# A nanobody against the strand face of a PqqD family chaperone

The surface covered by the binder consisted mostly of β-strands, with adjoining loops and a little helix at the margin. It offered a mix of aliphatic, aromatic and charged side chains. The target was a lasso peptide biosynthesis PqqD family chaperone from Actinomycetes, and the binder was a nanobody (VHH) of 120 residues.

Target sequence: MMLALPREVVLTETESGAVLLNERDGRFWRLNGSGTVALRLLLEGRTPQEAAERLSGGERFRERALADVRGLVDALRAAGLVVVR

Starting nanobody: EVQLLESGGGEVQPGGSLRLSCAASGFTVSSYDMSWYRQAPGKQREWVSVILDDGTTRYAESVKGRFTISRDNAKNTLYLQMSSLRAEDTAVYYCAKYDFGDNGGAHLYWGQGTLVTVKP

Predicted complex (target, then binder):
């Protein structure tokens, strides 16, 4: 999966995670720490499976973490804050 | 109860300056992400600027370098300093508070707005 930020969207790190802000229209999304880690890995070109493994610490909870990663991507795409290339 | 009251709008000549205020009650301004939006006649509401709870600021490209968002924690008030005003800045300006849900998306609380008119 090749995930990217649209040109007008910036990721700003915070003490508790990060925010995605569309600087054109002000649409705004706050990420917690795990959501921030997942998004950074995907933006670096890692797969959802790799991100899920990092978040779950191994295979035991990987299926749940993968669902959460995919759910996050779907929500951010719907909000116009990320695109898939 | 969250309440936001904007003030400081008025008529100004091109190139002039105004400072807008947003008096907040029911929450502490410095604990939340806060923003200004504006709506010109016949147009959709557009984002102008945001200040995050950690003090980080961002601006729409159309106002960058001319507008400054700030807050005064002692007065629990958000400000927008506007300078080098242009006709296209004519709009009702709204203060907004972000309230984030568990999914990361935001619900916004709005003030009633204050009108800024930049004459000819």
């Amino acid at each position: 999966m090749m995930l990217a930020l649209p040109r007008e969207v910036v990721l700003t790190e915070t003490e508790s995670g990060a925010v995605l802000l569309n600087e054109r229209d002000g649409r705004f999304w706050r990420l917690n720490g795990s959501g921030t880690v997942a998004l950074r890995l995907l933006l670096e070109g890692r797969t959802p499976q790799e991100a899920a493994e990092r978040l779950s610490g191994g295979e035991r909870f990987r299926e749940r973490a993968l669902a959460d990663v995919r759910g996050l991507v779907d929500a951010l795409r719907a909000a116009g804050l990320v695109v898939v290339r | 109860e969250v309440q936001l009251l904007e003030s400081g709008g008025g008529e100004v000549q091109p190139g002039g300056s105004l400072r807008l205020s947003c008096a907040a009650s029911g929450f502490t301004v410095s604990s939340y992400d806060m923003s200004w939006y504006r709506q010109a006649p016949g147009k959709q509401r557009e984002w102008v600027s945001v200040i995050l709870d950690d003090g980080t600021t961002r601006y729409a490209e159309s106002v960058k370098g001319r507008f400054t968002i700030s807050r005064d924690n002692a007065k629990n008030t958000l400000y927008l300093q506007m300078s080098s005003l242009r006709a296209e800045d004519t709009a009702v300006y709204y203060c907004a508070k972000y309230d984030f849900g568990d999914n990361g998306g935001a619900h916004l609380y709005w003030g009633q707005g204050t009108l800024v008119t930049v004459k000819p």

All structures and binding outcomes came from computer prediction, and none was measured in an experiment. Residue numbers run sequentially along each chain, without an antibody scheme. Each round was compared with the reference, the best design up to that point. The first reference was the starting nanobody, which the model could not place on the target with confidence.

## Round 1: Position 105

Isoleucine in place of Gly105, in the binder's CDR3, was predicted to weaken binding. The swap put a branched, hydrophobic side chain at a flexible loop position, but neither version had a reliable pose, so contacts could not explain the result.

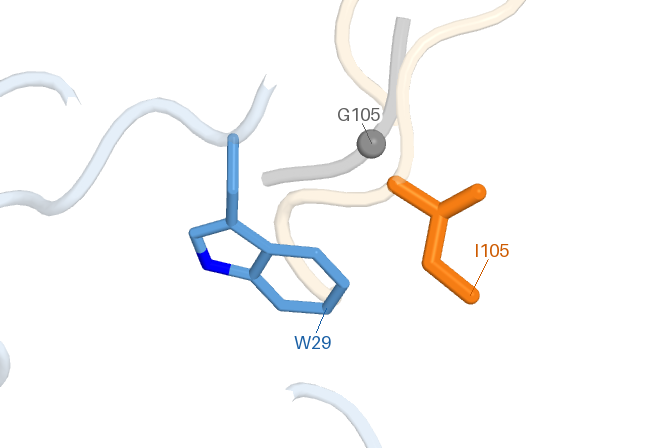
Isoleucine in place of Gly105 near target Trp29, with the old side chain in gray, the new one in orange and the target residue in blue. Each close-up shows one of several predicted models, with close polar atoms joined by dashes; the description keeps to bonds found in a majority of the models.

## Round 2: Positions 58 and 98

Lysine in place of Arg58 in CDR2, with phenylalanine in place of Tyr98 in CDR3, gave a poorer predicted binder. Both swaps were conservative, one keeping a positive charge and the other an aromatic ring. The binder's placement remained too uncertain to show why they fared worse.

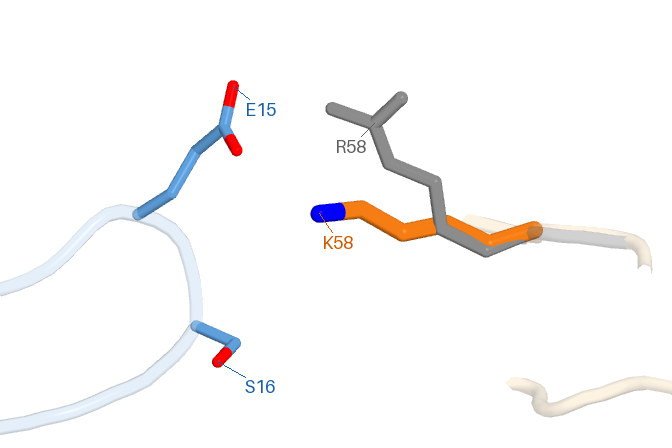
Lysine in place of Arg58 near target Glu15 and Ser16, with the old binder laid onto the new pose.

## Round 3: Positions 103, 105 and 106

CDR3 received tryptophan in place of Asn103, serine in place of Gly105 and leucine in place of Ala106, and the design was less likely to bind, by the model. The loop became bulkier and more hydrophobic without finding a dependable position on the target.

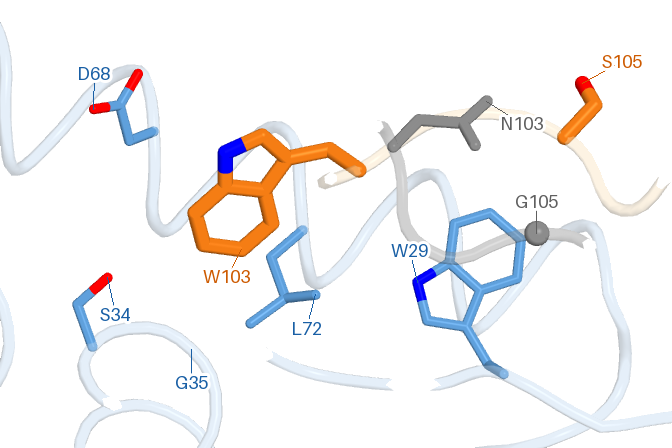
Tryptophan in place of Asn103 and serine in place of Gly105, with target Trp29, Ser34, Gly35, Asp68 and Leu72.

## Round 4: Positions 33, 50 and 100

Methionine in place of Asp33, glutamine in place of Val50 and valine in place of Phe100 were together predicted to destabilize the complex. CDR1 lost a charge, CDR2 gained a polar amide and CDR3 lost an aromatic ring. No trustworthy pose emerged, and the three effects could not be separated.

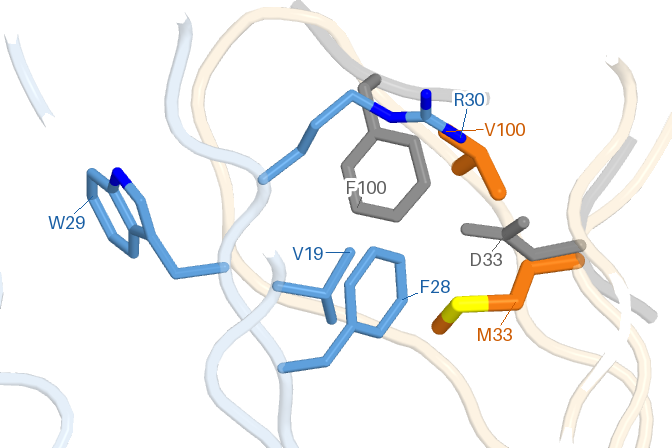
Valine in place of Phe100 and methionine in place of Asp33, with target Val19, Phe28, Trp29 and Arg30.

## Round 5: Position 58

With tyrosine in place of Arg58, the nanobody was expected to be a weaker binder. This lone CDR2 swap suggested that arginine offered something an uncharged ring did not, although the unsettled poses identified no partner for it.

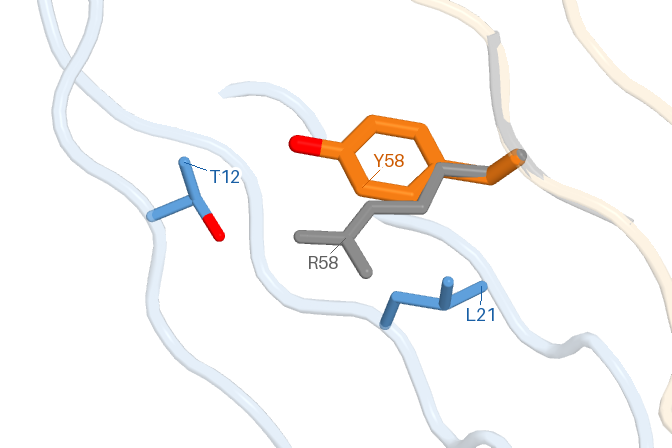
Tyrosine in place of Arg58 near target Thr12 and Leu21, with the old binder superimposed on the new pose.

## Round 6: Positions 53 and 104

A design with glutamine in place of Asp53 in CDR2 and valine in place of Gly104 in CDR3 was predicted to bind more weakly. It gave up a negative charge and some backbone freedom, but there were no reliable contacts to show which mattered.

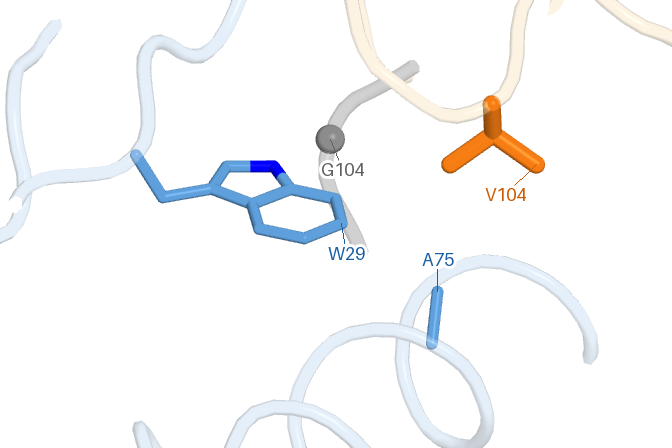
Valine in place of Gly104 near target Trp29 and Ala75, with the old binder laid onto the new pose.

## Round 7: Positions 58 and 104

Lysine in place of Arg58, this time paired with aspartate in place of Gly104, made a poorer predicted binder. CDR3 became more acidic, and the docking stayed too uncertain to interpret. The starting nanobody remained the reference.

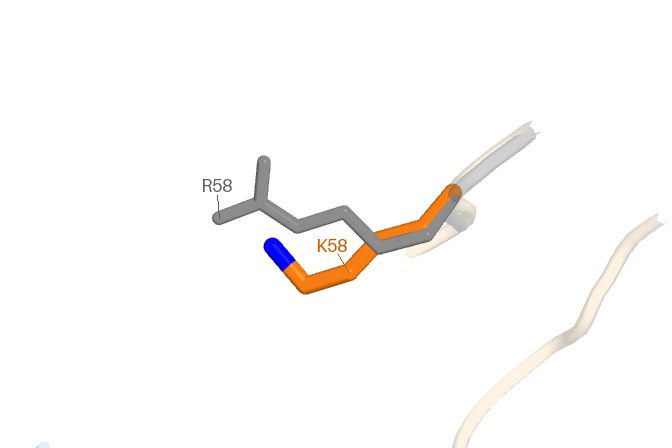
Lysine in place of Arg58, with the old binder overlaid on the new pose and no target residue near enough to draw.

## Round 8: Positions 33 and 101

Phenylalanine in place of Asp33 in CDR1 and aspartate in place of Gly101 in CDR3 were predicted to stabilize the complex. The binder now took a well-defined pose, in which Phe33 lay against target Val19, Phe28 and Arg30, while its Asp101 made no consistent contact.

An aromatic ring plausibly suited this patch better than a carboxylate, since it could cover the valine, the target's ring and the hydrocarbon stem of the arginine. The contacts pointed toward position 33, but neither swap was tested alone. Both were carried into the new reference.

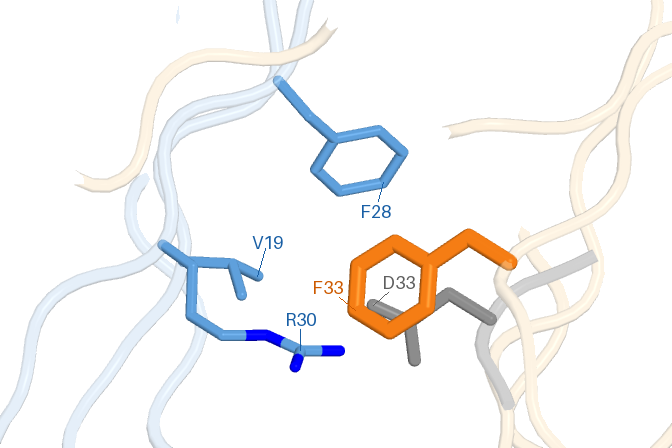
Phenylalanine in place of Asp33, with target Val19, Phe28 and Arg30.

## Round 9: Positions 50 and 105

Tyrosine in place of Val50 in CDR2, with serine in place of Gly105 in CDR3, left the design far less likely to bind, by the model. In the reference, Val50 had rested on target Phe28, and the binder's Gly105 had only grazed target Phe28 and Trp29. The variant lost its defined pose. Tyrosine may have crowded a space that fitted valine, or serine may have disturbed the loop.

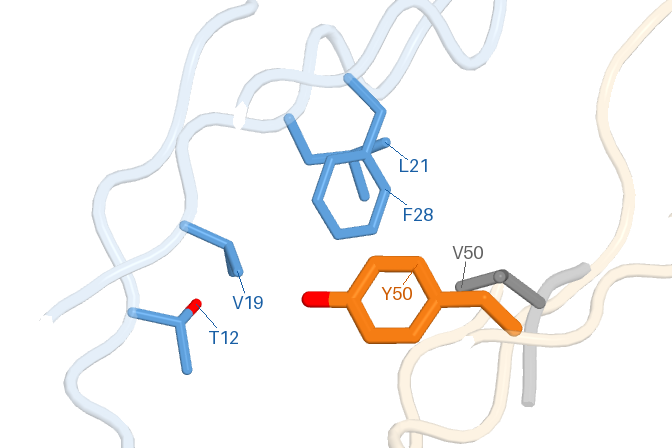
Tyrosine in place of Val50, with target Thr12, Val19, Leu21 and Phe28.

## Round 10: Positions 33 and 104

With arginine in place of Phe33 and methionine in place of Gly104, the nanobody was predicted to bind much more weakly. Phe33 had covered target Val19, Phe28 and Arg30, and the binder's Gly104 had shared a main-chain hydrogen bond with that same arginine. The model could no longer place the binder reliably. A positive charge beside target Arg30 was one plausible cause, and added bulk at the close backbone pairing was another.

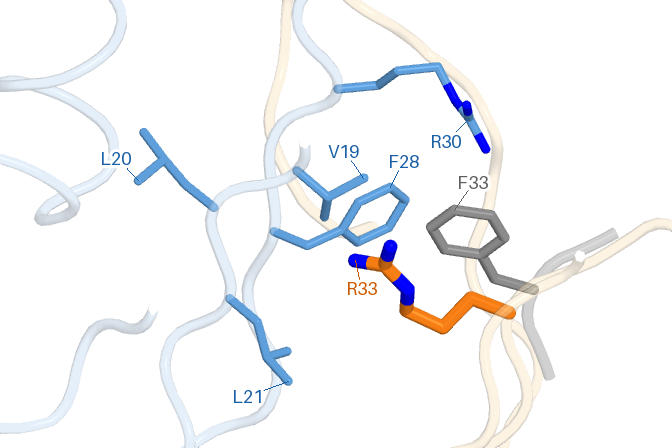
Arginine in place of Phe33, with target Val19, Leu20, Leu21, Phe28 and Arg30.

## Round 11: Positions 50, 52 and 104

Isoleucine in place of both Val50 and Leu52, plus tyrosine in place of Gly104, produced a far poorer predicted binder. Both CDR2 residues had leaned on target Phe28, and the glycine had bonded to the backbone of target Arg30. No clear pose survived. The isoleucines kept the hydrophobic character, which made tyrosine the more obvious suspect, although their altered shape could also have contributed.

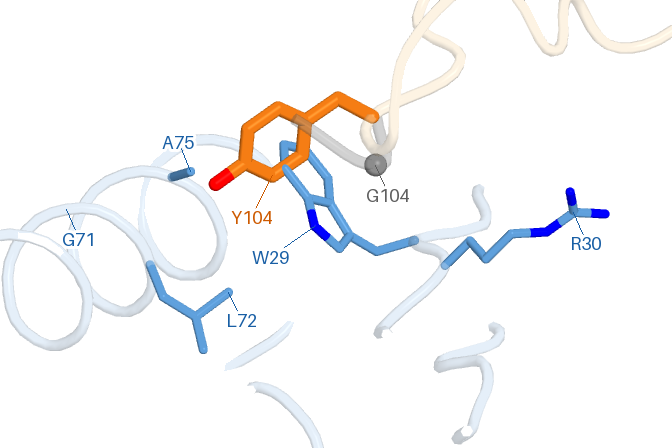
Tyrosine in place of Gly104, with the variant laid onto the earlier pose beside target Trp29, Arg30, Gly71, Leu72 and Ala75.

## Round 12: Positions 58, 98 and 104

Glutamine in place of Arg58, with leucine in place of both Tyr98 and Gly104, was predicted to destabilize the complex severely. The binder's Arg58 had lain along target Leu21 and formed a salt bridge with target Glu23. Its Tyr98 had touched target Phe28 and hydrogen-bonded to the backbone of target Gly26.

Glutamine lacked the charge for that bridge, and leucine lacked tyrosine's ring and hydroxyl. Either loss, or that of the glycine paired with target Arg30, could have explained why the pose became uncertain.

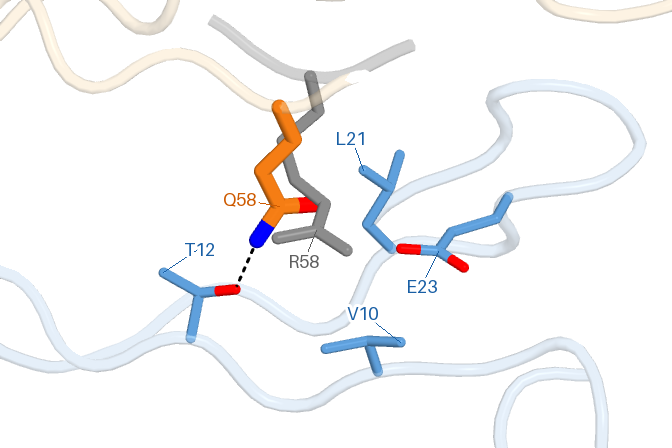
Glutamine in place of Arg58, with target Val10, Thr12, Leu21 and Glu23.

## Round 13: Positions 53, 98 and 104

A variant carrying glycine in place of Asp53, arginine in place of Tyr98 and isoleucine in place of Gly104 was expected to be a much weaker binder. Two swaps affected partners of target Arg30, which had formed a salt bridge with the binder's Asp53 and a backbone bond with its Gly104. The third put a positive charge where tyrosine had met target Gly26 and Phe28, possibly inviting repulsion from target Arg27. The variant had no dependable pose, and the round 8 design stayed the reference.

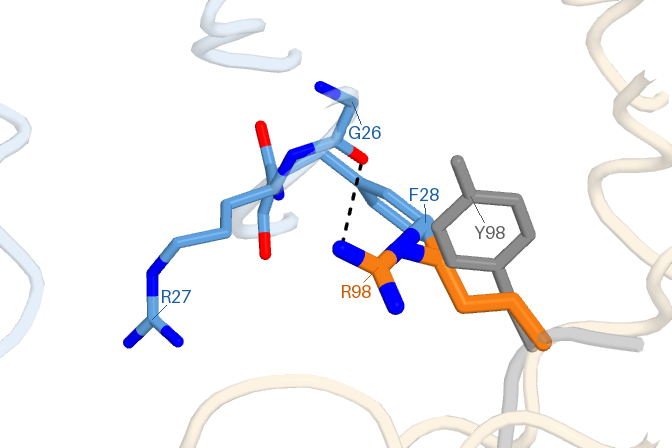
Arginine in place of Tyr98, with target Gly26, Arg27 and Phe28.

## Round 14: Position 106

With aspartate in place of Ala106 in CDR3, the nanobody was predicted to bind much more tightly. Alanine had only brushed target Phe28. Aspartate sat against target Arg27 and Phe28, formed a salt bridge with the arginine and hydrogen-bonded to the phenylalanine's backbone, while its own backbone also bonded to the arginine. Elsewhere, binder Arg58 gained contact with target Val10, and binder Leu108 with target Arg27.

Because this swap came alone, the gain could be assigned to it. A short acidic side chain probably suited the site by reaching both a positive charge and an exposed strand backbone. This design became the reference.

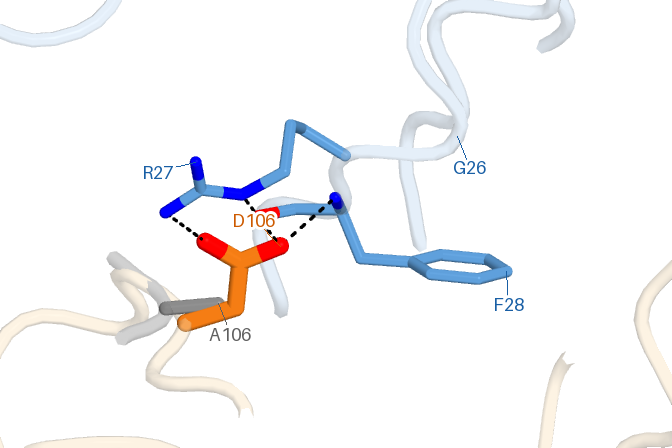
Aspartate in place of Ala106, with target Gly26, Arg27 and Phe28.

## Round 15: Positions 32, 101 and 103

Serine in place of Tyr32 in CDR1, with proline in place of Asp101 and glutamine in place of Asn103 in CDR3, gave a better predicted binder. Binder position 32 had no lasting contact before or after, and Pro101 gained only a light touch on target Arg30. Whereas the backbone of binder Asn103 had bonded to target Trp29, Gln103 lay against target Leu31 and Asn32 and bonded to the latter's backbone.

The binder's Asp102 also gained a hydrogen bond to target Asn32, and its Asp106 traded the backbone bond to target Arg27 for a main-chain pairing with target Phe28. CDR3 seemed to fit the strand better, perhaps through glutamine's reach or proline's rigidity, but no swap was isolated. All three were carried forward.

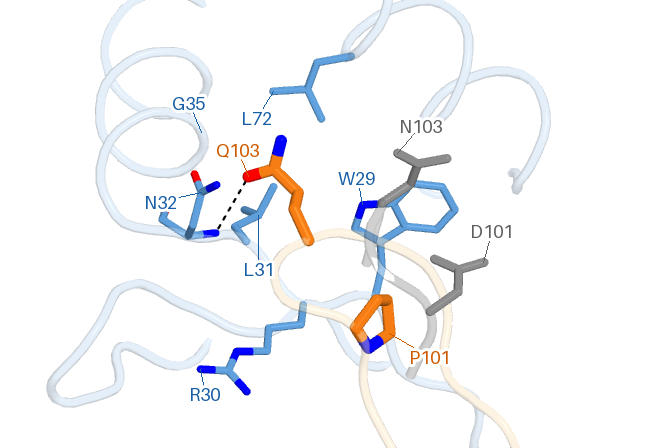
Glutamine in place of Asn103 and proline in place of Asp101, with target Trp29, Arg30, Leu31, Asn32, Gly35 and Leu72.

## Round 16: Position 52

Methionine in place of Leu52 in CDR2 left predicted binding essentially unchanged. Both side chains rested on target Phe28, suggesting that either hydrophobic chain of this size could serve. The reference kept leucine.

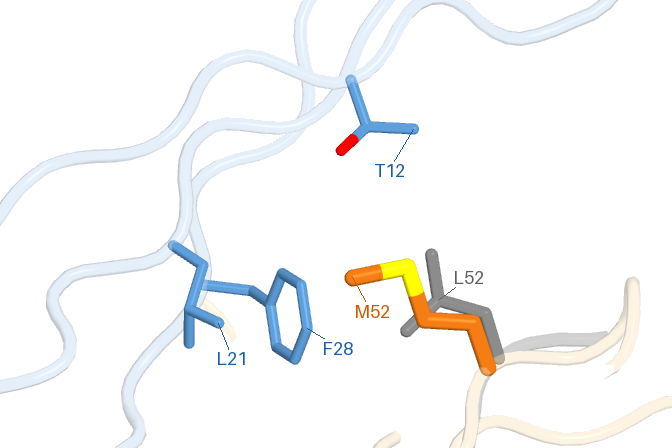
Methionine in place of Leu52, with target Thr12, Leu21 and Phe28.

## Round 17: Position 56

Isoleucine in place of Thr56 in CDR2 was predicted neither to stabilize nor to destabilize the complex appreciably. Threonine had made no regular contact, and isoleucine only just reached target Thr12, while binder Tyr37 lost its packing against target Asp25. The position appeared peripheral, and the swap was not kept.

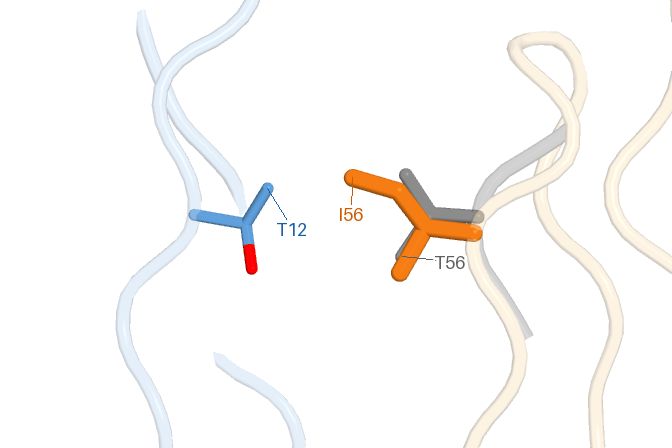
Isoleucine in place of Thr56, with target Thr12.

## The final design

The round 15 design was the best overall, a far better predicted binder than the start, with a confidently modelled interface. It differed from the starting nanobody by carrying Ser32, Phe33, Pro101, Gln103 and Asp106.

Final nanobody: EVQLLESGGGEVQPGGSLRLSCAASGFTVSSSFMSWYRQAPGKQREWVSVILDDGTTRYAESVKGRFTISRDNAKNTLYLQMSSLRAEDTAVYYCAKYDFPDQGGDHLYWGQGTLVTVKP

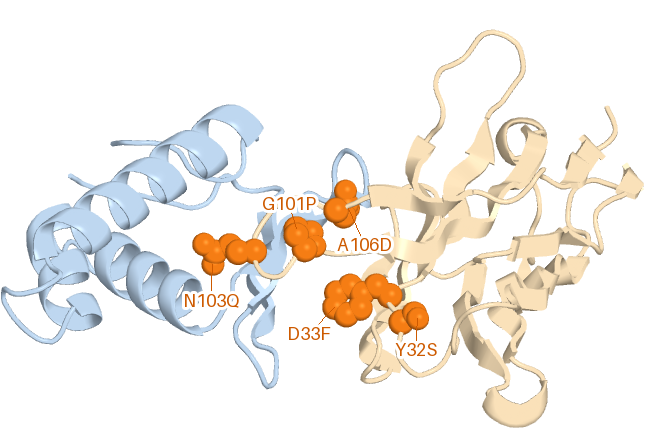
The whole final complex, with the target in pale blue, the binder in pale orange and the side chains that differ from the start as orange spheres.

## What this target wanted from a binder

The predictions favored a hydrophobic cradle around target Phe28, built from the binder's aromatic Phe33, Tyr98 and Phe100 and aliphatic Val50 and Leu52, with methionine tolerated at 52. Beside it, they favored a CDR3 that followed the target's strand. An acidic residue at 106 met target Arg27, glycine at 104 paired with the backbone of target Arg30, and polar residues at 102 and 103 bonded to target Asn32. The binder's Arg58 supplied a long, positive side chain for target Val10, Leu21 and Glu23, while its framework aromatics Tyr37 and Trp47 covered the target loop around Asp25 and Gly26.

The predictions disfavored designs with a charge at binder position 33, a large ring at 50, or a replacement for Arg58 or Tyr98. Every design that replaced Gly104 was also a poorer predicted binder. Most of these warnings came from combined swaps, so they remained inferences. The pattern favored keeping the cradle nonpolar, leaving the backbone pairing free of bulk, and placing charges where the target offered an opposite one.